The target was the probable chemoreceptor glutamine deamidase CheD from Betaproteobacteria.

Target sequence: MTVPPATLFPEDARSQPLTEVFLNPGEFHFGGGRTRIRTLLGSCVAISLWHPQRHIGGLCHYMLPSRSGKPVTPPDGRYADEALALFDAAIRRAGCRPEEFVAKVFGGGNMFPGREAKAGLEVGMRNIEQAEALLKARRIPILARHLGGDGHRKLVFDLWSGDAWLAFQEAPRDPTRTHL

Starting nanobody, numbered sequentially along the chain: EVQLVESGGGVVQPGGSLRLSCAASGFTSNSAIMYWYRQAAGIERELIAYIWSDGDASYVDSVKGRFTISRDNSENTMYLQMNSLRAEDTGLYYCAREPETTGSRYSLTDDALHWGQGTLVTVSS

Predicted structure:
Amino acid sequence: MTVPPATLFPEDARSQPLTEVFLNPGEFHFGGGRTRIRTLLGSCVAISLWHPQRHIGGLCHYMLPSRSGKPVTPPDGRYADEALALFDAAIRRAGCRPEEFVAKVFGGGNMFPGREAKAGLEVGMRNIEQAEALLKARRIPILARHLGGDGHRKLVFDLWSGDAWLAFQEAPRDPTRTHL
Amino acid sequence: EVQLVESGGGVVQPGGSLRLSCAASGFTSNSAIMYWYRQAAGIERELIAYIWSDGDASYVDSVKGRFTISRDNSENTMYLQMNSLRAEDTGLYYCAREPETTGSRYSLTDDALHWGQGTLVTVSS
Repeated sequence: MTVPPATLFPEDARSQPLTEVFLNPGEFHFGGGRTRIRTLLGSCVAISLWHPQRHIGGLCHYMLPSRSGKPVTPPDGRYADEALALFDAAIRRAGCRPEEFVAKVFGGGNMFPGREAKAGLEVGMRNIEQAEALLKARRIPILARHLGGDGHRKLVFDLWSGDAWLAFQEAPRDPTRTHL
Repeated sequence: EVQLVESGGGVVQPGGSLRLSCAASGFTSNSAIMYWYRQAAGIERELIAYIWSDGDASYVDSVKGRFTISRDNSENTMYLQMNSLRAEDTGLYYCAREPETTGSRYSLTDDALHWGQGTLVTVSS
């Protein structure tokens, strides 16, 4: 089962308690157990990390690739390099190494094509490029990604399984709409 | 239709070498990460090596120095050169590739990769 249909939830509700987390931009979650993390993505990027043997991991939601200069302490999850530093610290506390995790990467979309299109496209593309660079530097493989495009995403990440679901909602295309 | 086809498996003595190939077809992009996994009897598949589209590679500790992954993007083919083979390297070797994700709804499990059928490597005296 890879899609959580409505029938999946009745069975889960009978068997075990579920913790639900909504992750706002800049927030970070790392842990284990039956935790479902939800988030919304425009030009922001979410990275999930999951340990296939320990069944621990987390989700970040960053807005920008970095701030000028060297990273500061404490790390701020609004910046990709600092969100990955939050992951590094959590992984270390769990007694693991970063390369033991697998990643999935989502977001970097352009929510407003035809309006602030240039600025939104640039931020989304930079956030995508930064995710790849930061994960490659840590030798963390990307098992799936859904990135870019004109629109936004709803993401669900199930921490106990490492499974993710995504709904991508395309923005309307003004040049192709002649009958409005 | 997308397809991954492994070849090059066989029987080899300890200390010997094999070269595995994975031919990929039907994919719309050459930018994907490609993977080698192996599965010994009664064990879950384990990742052993993977390679980025620019040729940068990573290996698990048990194969570092003995195995070399490479790729030829113009032929959509990935290779695994296996040297100094040991009995514990016996298993079914799978090529894998990250999925192409287009459209508006996805369920992405930990086995969402595209998989080949596997090629058997037996290391025995």

All structures here were predicted, and the binding outcomes were computed from them rather than measured.

The first mutant, Asp110Arg, replaced a CDR3 aspartate that lay near the target's similarly charged Asp163. Computed binding went up, and this became the working design. Arg110 rested against target Trp50 and hydrogen-bonded through its backbone to Asp163. Relief of charge repulsion and the added packing probably both helped.

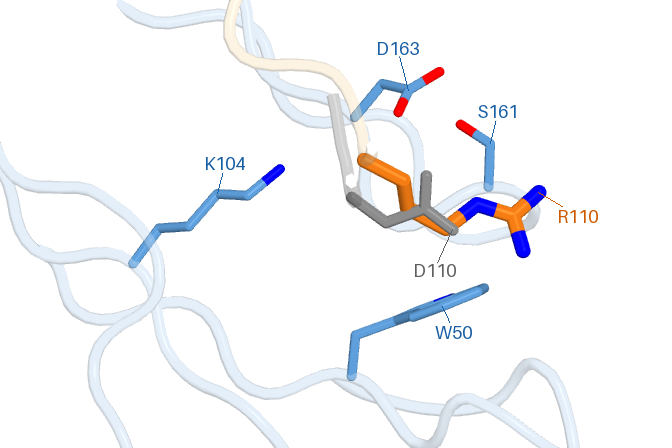
Asp110Arg, with the old side chain gray, the new one orange, and target Trp50, Lys104 and Asp163 blue. Each close-up shows one of several predicted models, with close polar atoms joined by dashes; the text follows the consensus of the predictions, so the two can differ.

Trp52Glu and Thr109Met came together. In CDR2, Trp52 had touched target Glu132, Lys136 and Ile142, while Thr109 in CDR3 had touched target Asp163. By the model, the mutant was far less likely to bind. No reliable complex emerged. Trading a broad ring for an acid near Glu132 was a plausible cause, though neither mutation was tested alone.

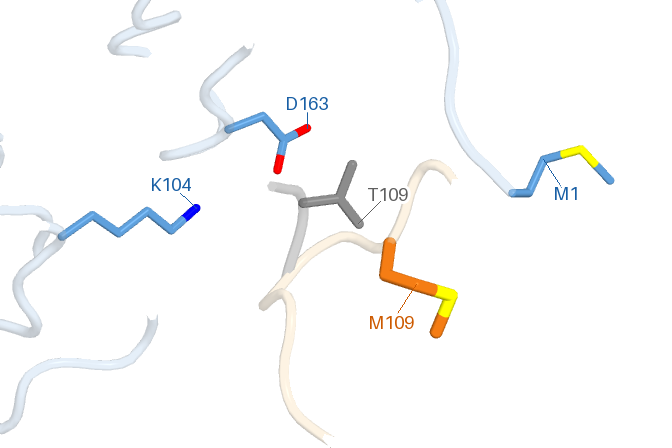
Thr109Met, overlaid on the working design's pose, near target Lys104 and Asp163.

Tyr50Phe was paired with Thr101Ser. Tyr50 in CDR2 had hydrogen-bonded to the backbone of target Arg139 and lain against Pro141; Thr101 in CDR3 had done likewise with target Arg145 and His146. Computed binding went down. Both replacements kept the packing but lost the hydrogen bond, losses that apparently outweighed contacts gained elsewhere.

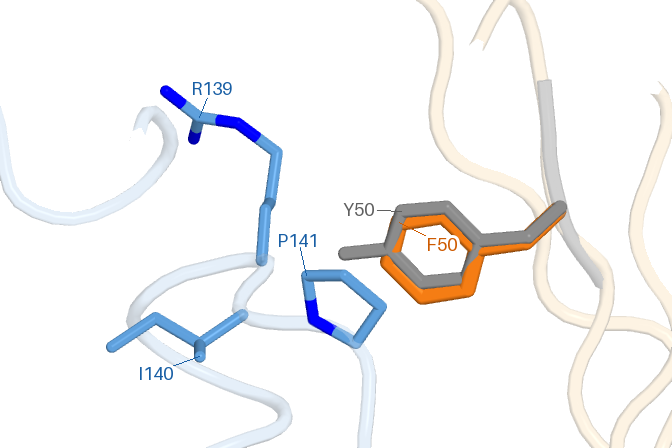
Tyr50Phe beside target Arg139, Ile140 and Pro141.

Arg110Ile exchanged the arginine that met target Trp50 and Asp163 for a branched hydrophobic residue. The model rated this mutant less likely to bind. Ile110 made neither contact and only grazed target Lys104 and Leu143, and two other CDR3 hydrogen bonds disappeared. Isoleucine may have been too short to reach Trp50.

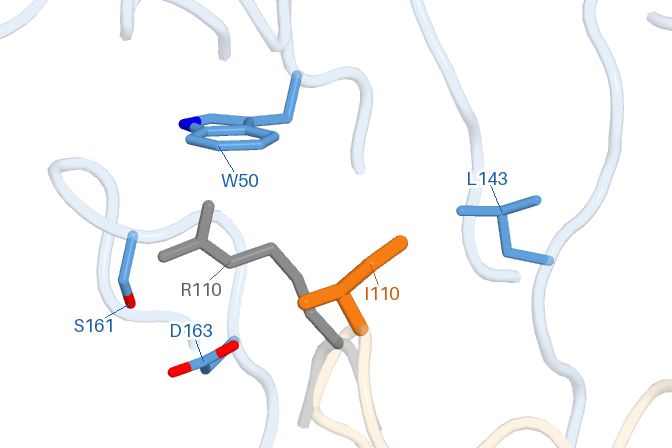
Arg110Ile among target Trp50, Leu143 and Asp163.

Tyr106Val and Ser107Phe changed adjacent CDR3 residues. Tyr106 had touched target His146 and paired backbones with Leu166, while Ser107 had hydrogen-bonded to target Trp165. Computed binding rose, and both mutations joined the working design. Val106 kept the backbone pairing, Phe107 lay against target Asp163 and Trp165, and several other contacts shifted. Aromatic packing may have repaid the lost His146 contact, but the two contributions could not be separated.

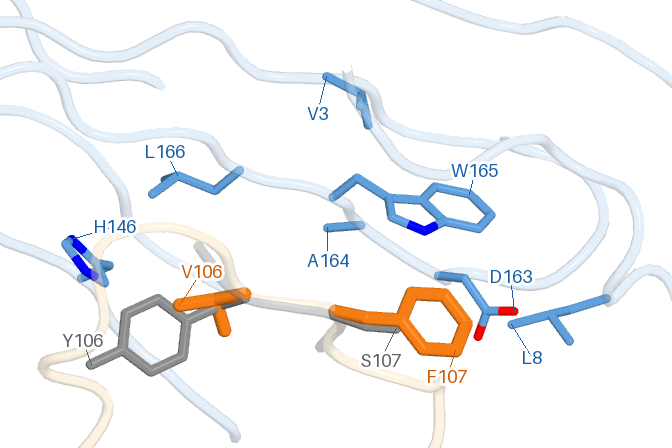
Tyr106Val and Ser107Phe with target His146, Asp163, Trp165 and Leu166.

Thr109Pro altered a CDR3 residue whose backbone now hydrogen-bonded to target Lys104. The mutant was more likely to bind, by the model, and became the working design. Pro109 preserved that bond, and binder Trp52 regained a contact with target Glu132 that the previous step had lost. Proline restricts the backbone, so it may have steadied the loop in a suitable shape.

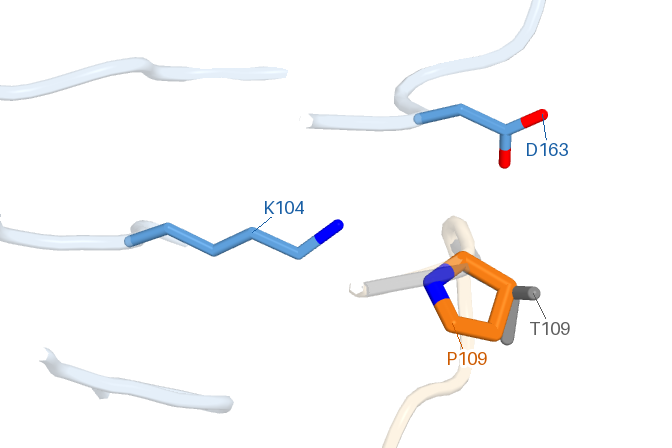
Thr109Pro near target Lys104 and Asp163.

Tyr35Glu replaced a CDR1 ring that lay against target Pro141 and Leu143 and hydrogen-bonded to the backbone of Ile142. Computed binding fell sharply. The binder could not be placed with confidence; a charged carboxylate was presumably a poor match for this nonpolar patch.

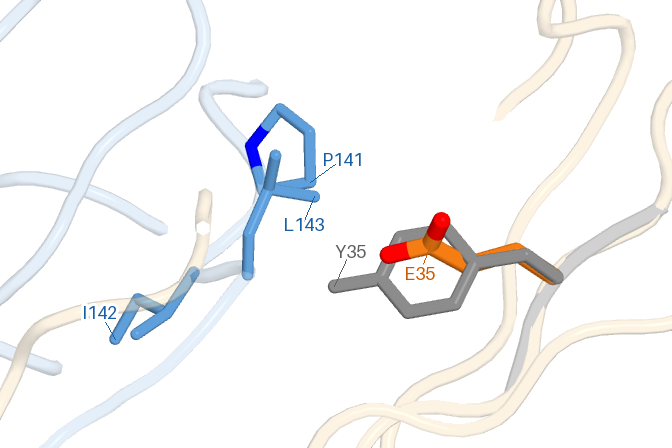
Tyr35Glu, overlaid on the working design's pose, with target Pro141, Ile142 and Leu143.

Trp52Val and Phe107Thr substituted two aromatics, the first touching target Glu132, Lys136 and Ile142, the second target Asp163 and Trp165. The model found this mutant much less likely to bind and gave no dependable arrangement. The smaller side chains probably left both surfaces poorly covered, though either mutation might have dominated.

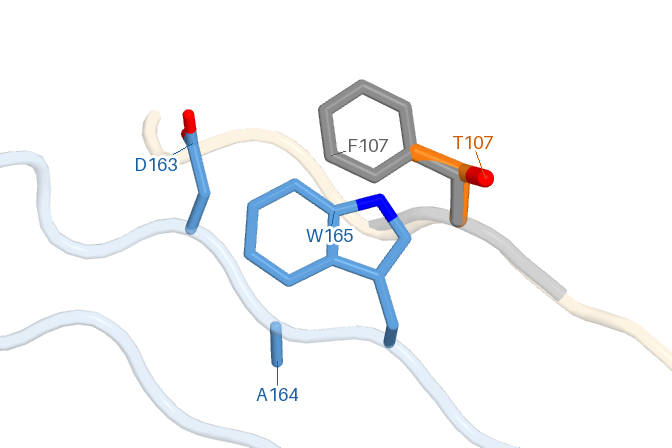
Phe107Thr beside target Asp163, Ala164 and Trp165.

Ser58Glu put an acid in place of a CDR2 serine that hydrogen-bonded to target Arg139. Computed binding was essentially unchanged, and the serine stayed. Glu58 lay along Arg139 and formed a salt bridge with it. The cost of stripping water from the charges may have cancelled their attraction.

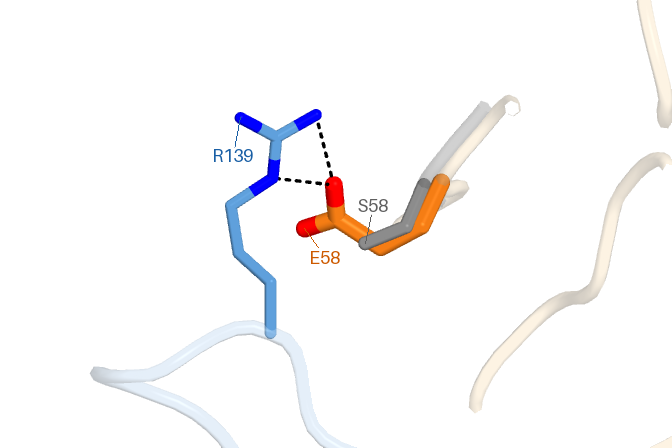
Ser58Glu next to target Arg139.

Pro99Gly changed a CDR3 proline that sat against target Ala144. This mutant was less likely to bind, according to the model. Gly99 gained a backbone hydrogen bond with target Leu143, but the Ala144 packing vanished, as did the contacts of binder Thr101 and Asp61 with target His146 and Arg97, respectively. Glycine may have loosened the loop.

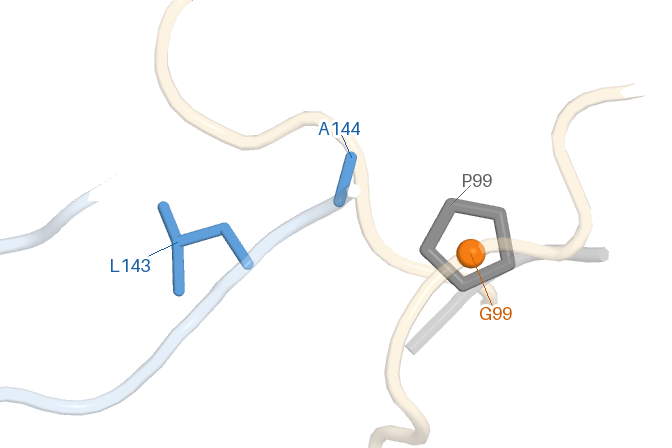
Pro99Gly with target Leu143 and Ala144.

Phe107Tyr added a hydroxyl to the ring resting on target Asp163 and Trp165. Computed binding held about level, so phenylalanine remained. Tyr107 kept both contacts and added a hydrogen bond to Asp163, suggesting that the ring supplied most of what mattered here.

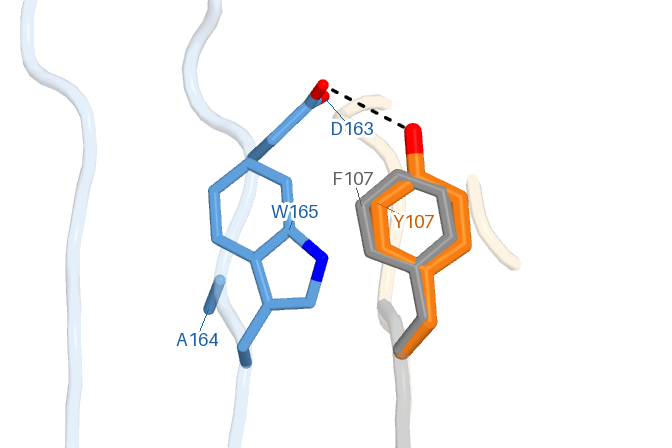
Phe107Tyr beside target Asp163, Ala164 and Trp165.

Arg110Tyr replaced the arginine that now touched target Trp50 and Gly162 and bonded through its backbone to Asp163. By the model, the mutant was about as likely to bind, and arginine was retained. Tyr110 preserved those contacts, reached target Pro52 and gained a backbone bond to target Lys104, while binder Leu108 lost its own. Together with the isoleucine result, this implied that reach mattered more than positive charge.

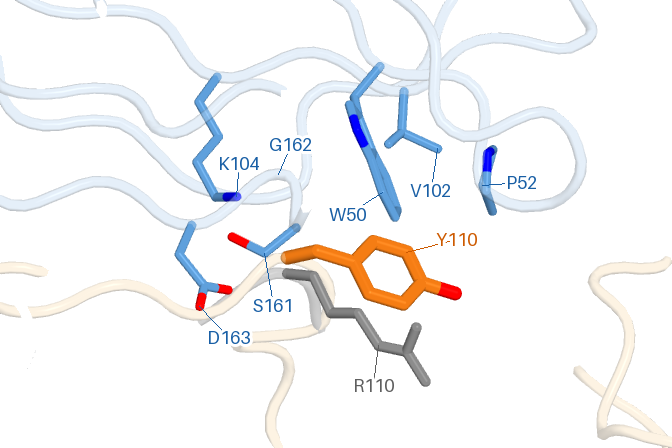
Arg110Tyr among target Trp50, Pro52, Lys104, Gly162 and Asp163.

Tyr50Asp and Ser58Glu introduced two acids into CDR2, where both original residues had hydrogen-bonded to target Arg139 and the tyrosine had also touched Pro141. Computed binding dropped steeply, with no trustworthy complex to inspect. Since Ser58Glu alone had been neutral, Tyr50Asp was the likelier cause, perhaps because aspartate lacks tyrosine's ring and reach.

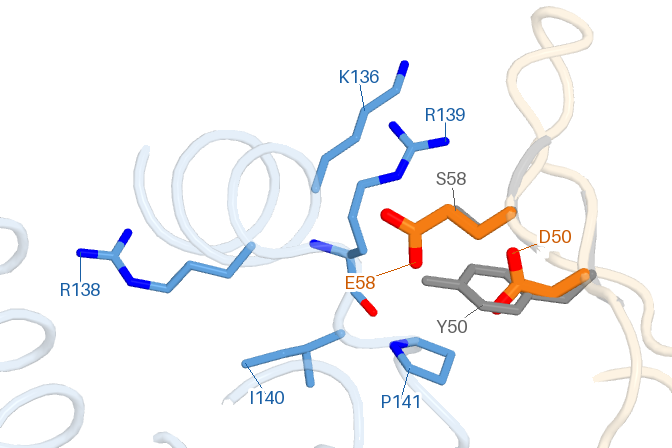
Tyr50Asp and Ser58Glu, overlaid on the working design's pose, near target Arg139 and Pro141.

Leu108Gln was combined with Pro109Lys in CDR3. Leu108 had nestled against target Lys104, Phe106 and Ala144 and paired backbones with Ala164, and both binder residues had made backbone bonds to Lys104. The model judged the mutant far less likely to bind. Gln108 merely brushed target Ala164 and Trp165, and Lys109 scarcely met Asp163. Losing a hydrophobic anchor, losing proline's stiffness or adding a positive charge near Lys104 could each have contributed.

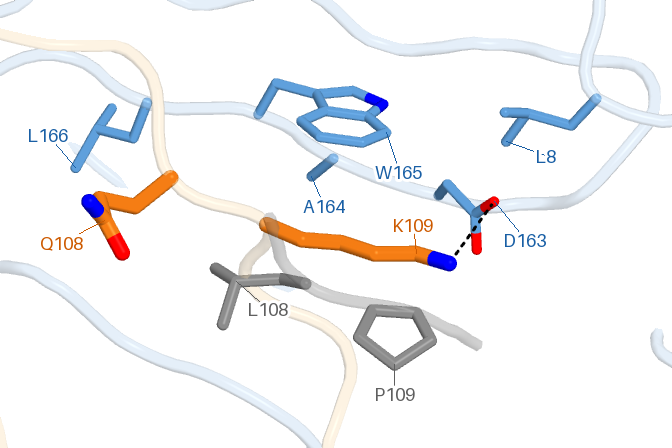
Leu108Gln and Pro109Lys, with the earlier binder overlaid on the new pose, near target Asp163, Ala164 and Trp165.

Glu98Asp shortened a CDR3 side chain that lay against target Arg145 and formed a salt bridge with it. Computed binding went down greatly, and the binder's placement became uncertain. Because the charge was conserved, the bridge probably depended on glutamate's extra methylene.

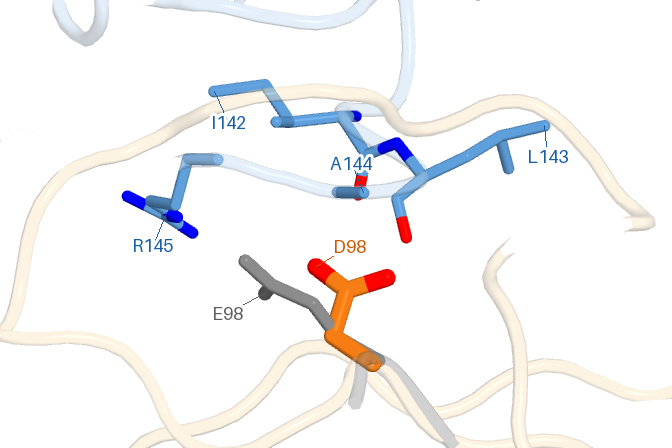
Glu98Asp, overlaid on the working design's pose, near target Leu143, Ala144 and Arg145.

Tyr35Leu came with Ala112Trp. Tyr35 had engaged target Pro141, Ile142 and Leu143, whereas Ala112 in CDR3 had no consistent partner. The mutant was much less likely to bind, by the model, which settled on no convincing complex. Leucine could not supply tyrosine's side-chain hydrogen bond, but the bulky tryptophan might also have disturbed the loop.

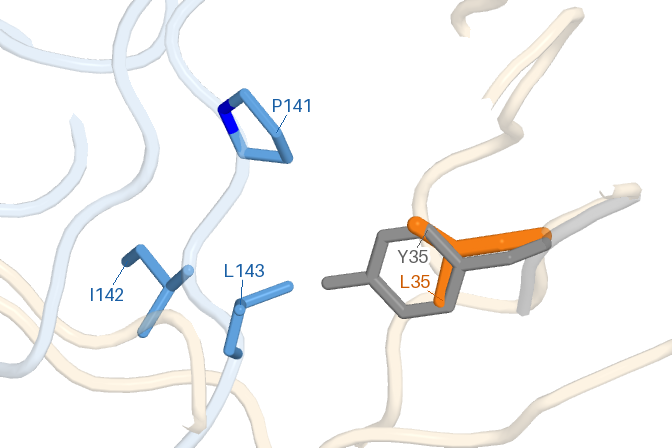
Tyr35Leu, overlaid on the working design's pose, with target Pro141, Ile142 and Leu143.

Asp56Phe and Arg110Phe replaced a CDR2 aspartate salt-bridged to target Lys136 and the arginine contacting target Trp50, Gly162 and Asp163. Computed binding plunged, leaving no reliable contacts to read. Position 110 had accepted the similar tyrosine, so suspicion fell mainly on the lost salt bridge, although no mutant isolated it.

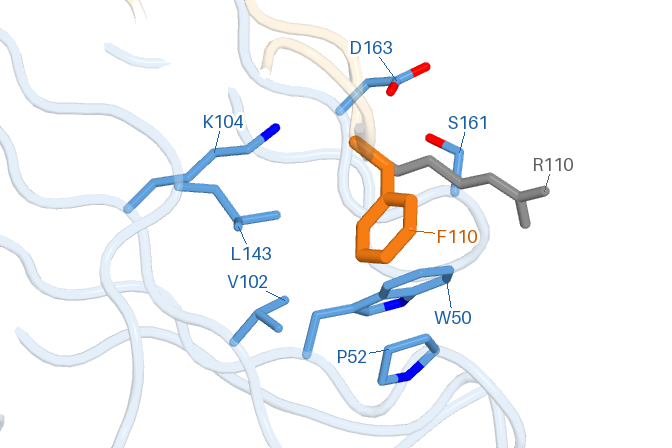
Arg110Phe among target Trp50, Pro52, Lys104 and Asp163.

Leu113Ile moved the branch point of a CDR3 side chain that touched target Leu143. By the model, binding became far less likely. Ile113 held no lasting contact with the target. The fit may have required leucine's shape, though this one contact hardly explained so large an effect.

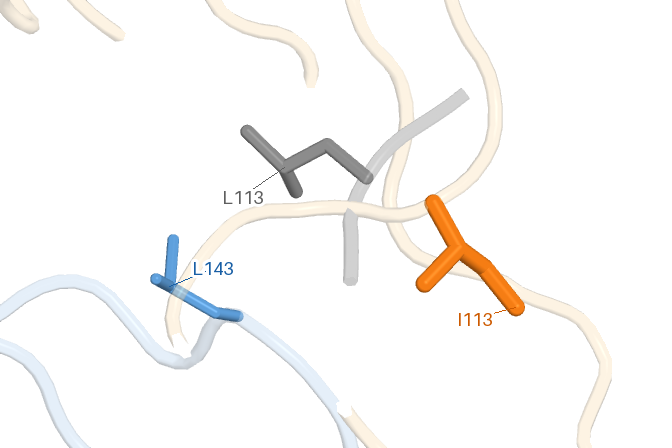
Leu113Ile beside target Leu143.

The best design overall carried Tyr106Val, Ser107Phe, Thr109Pro and Asp110Arg. Its interface was confidently predicted, and the model rated it far more likely to bind than the starting nanobody.

Final sequence: EVQLVESGGGVVQPGGSLRLSCAASGFTSNSAIMYWYRQAAGIERELIAYIWSDGDASYVDSVKGRFTISRDNSENTMYLQMNSLRAEDTGLYYCAREPETTGSRVFLPRDALHWGQGTLVTVSS

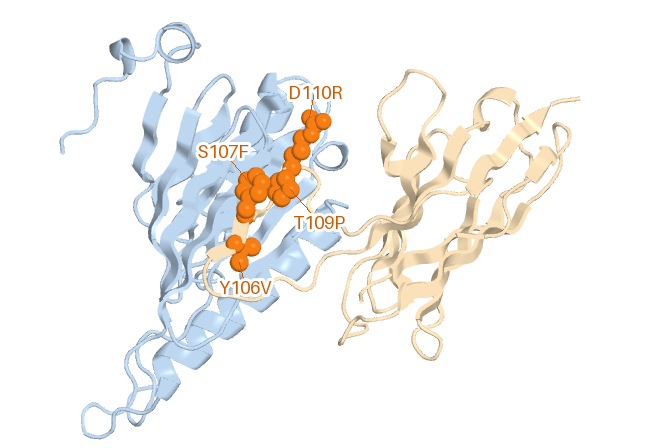
The whole final complex, with the target pale blue, the binder pale orange and the side chains that differ from the start as orange spheres.

The predictions favored a binder that covered two regions of CheD. Along target Lys136 to His146, they preferred binder tyrosines at 35 and 50, each combining packing with a hydrogen bond to the target backbone, along with glutamate at 98 for target Arg145, proline at 99 and leucine at 113. Binder Trp52 and Asp56, both facing target Lys136, also appeared worth keeping, though that evidence came only from double mutants.

Along target Gly162 to Phe168 and the neighboring strands, the predictions favored CDR3 backbone pairing supported by phenylalanine or tyrosine at binder position 107, proline at 109, and arginine or tyrosine at 110 to reach target Trp50. Double mutants suggested that valine sufficed at binder position 106 and that Leu108 served as a hydrophobic anchor. The model disfavored acids at binder positions 35, 50 and 110, mutants that shrank the interface rings at 35, 50, 52 or 107, and glycine at 99. Even the conservative swaps at 98 and 113 were costly, while extra polar contacts at 58 and 107 brought no predicted gain.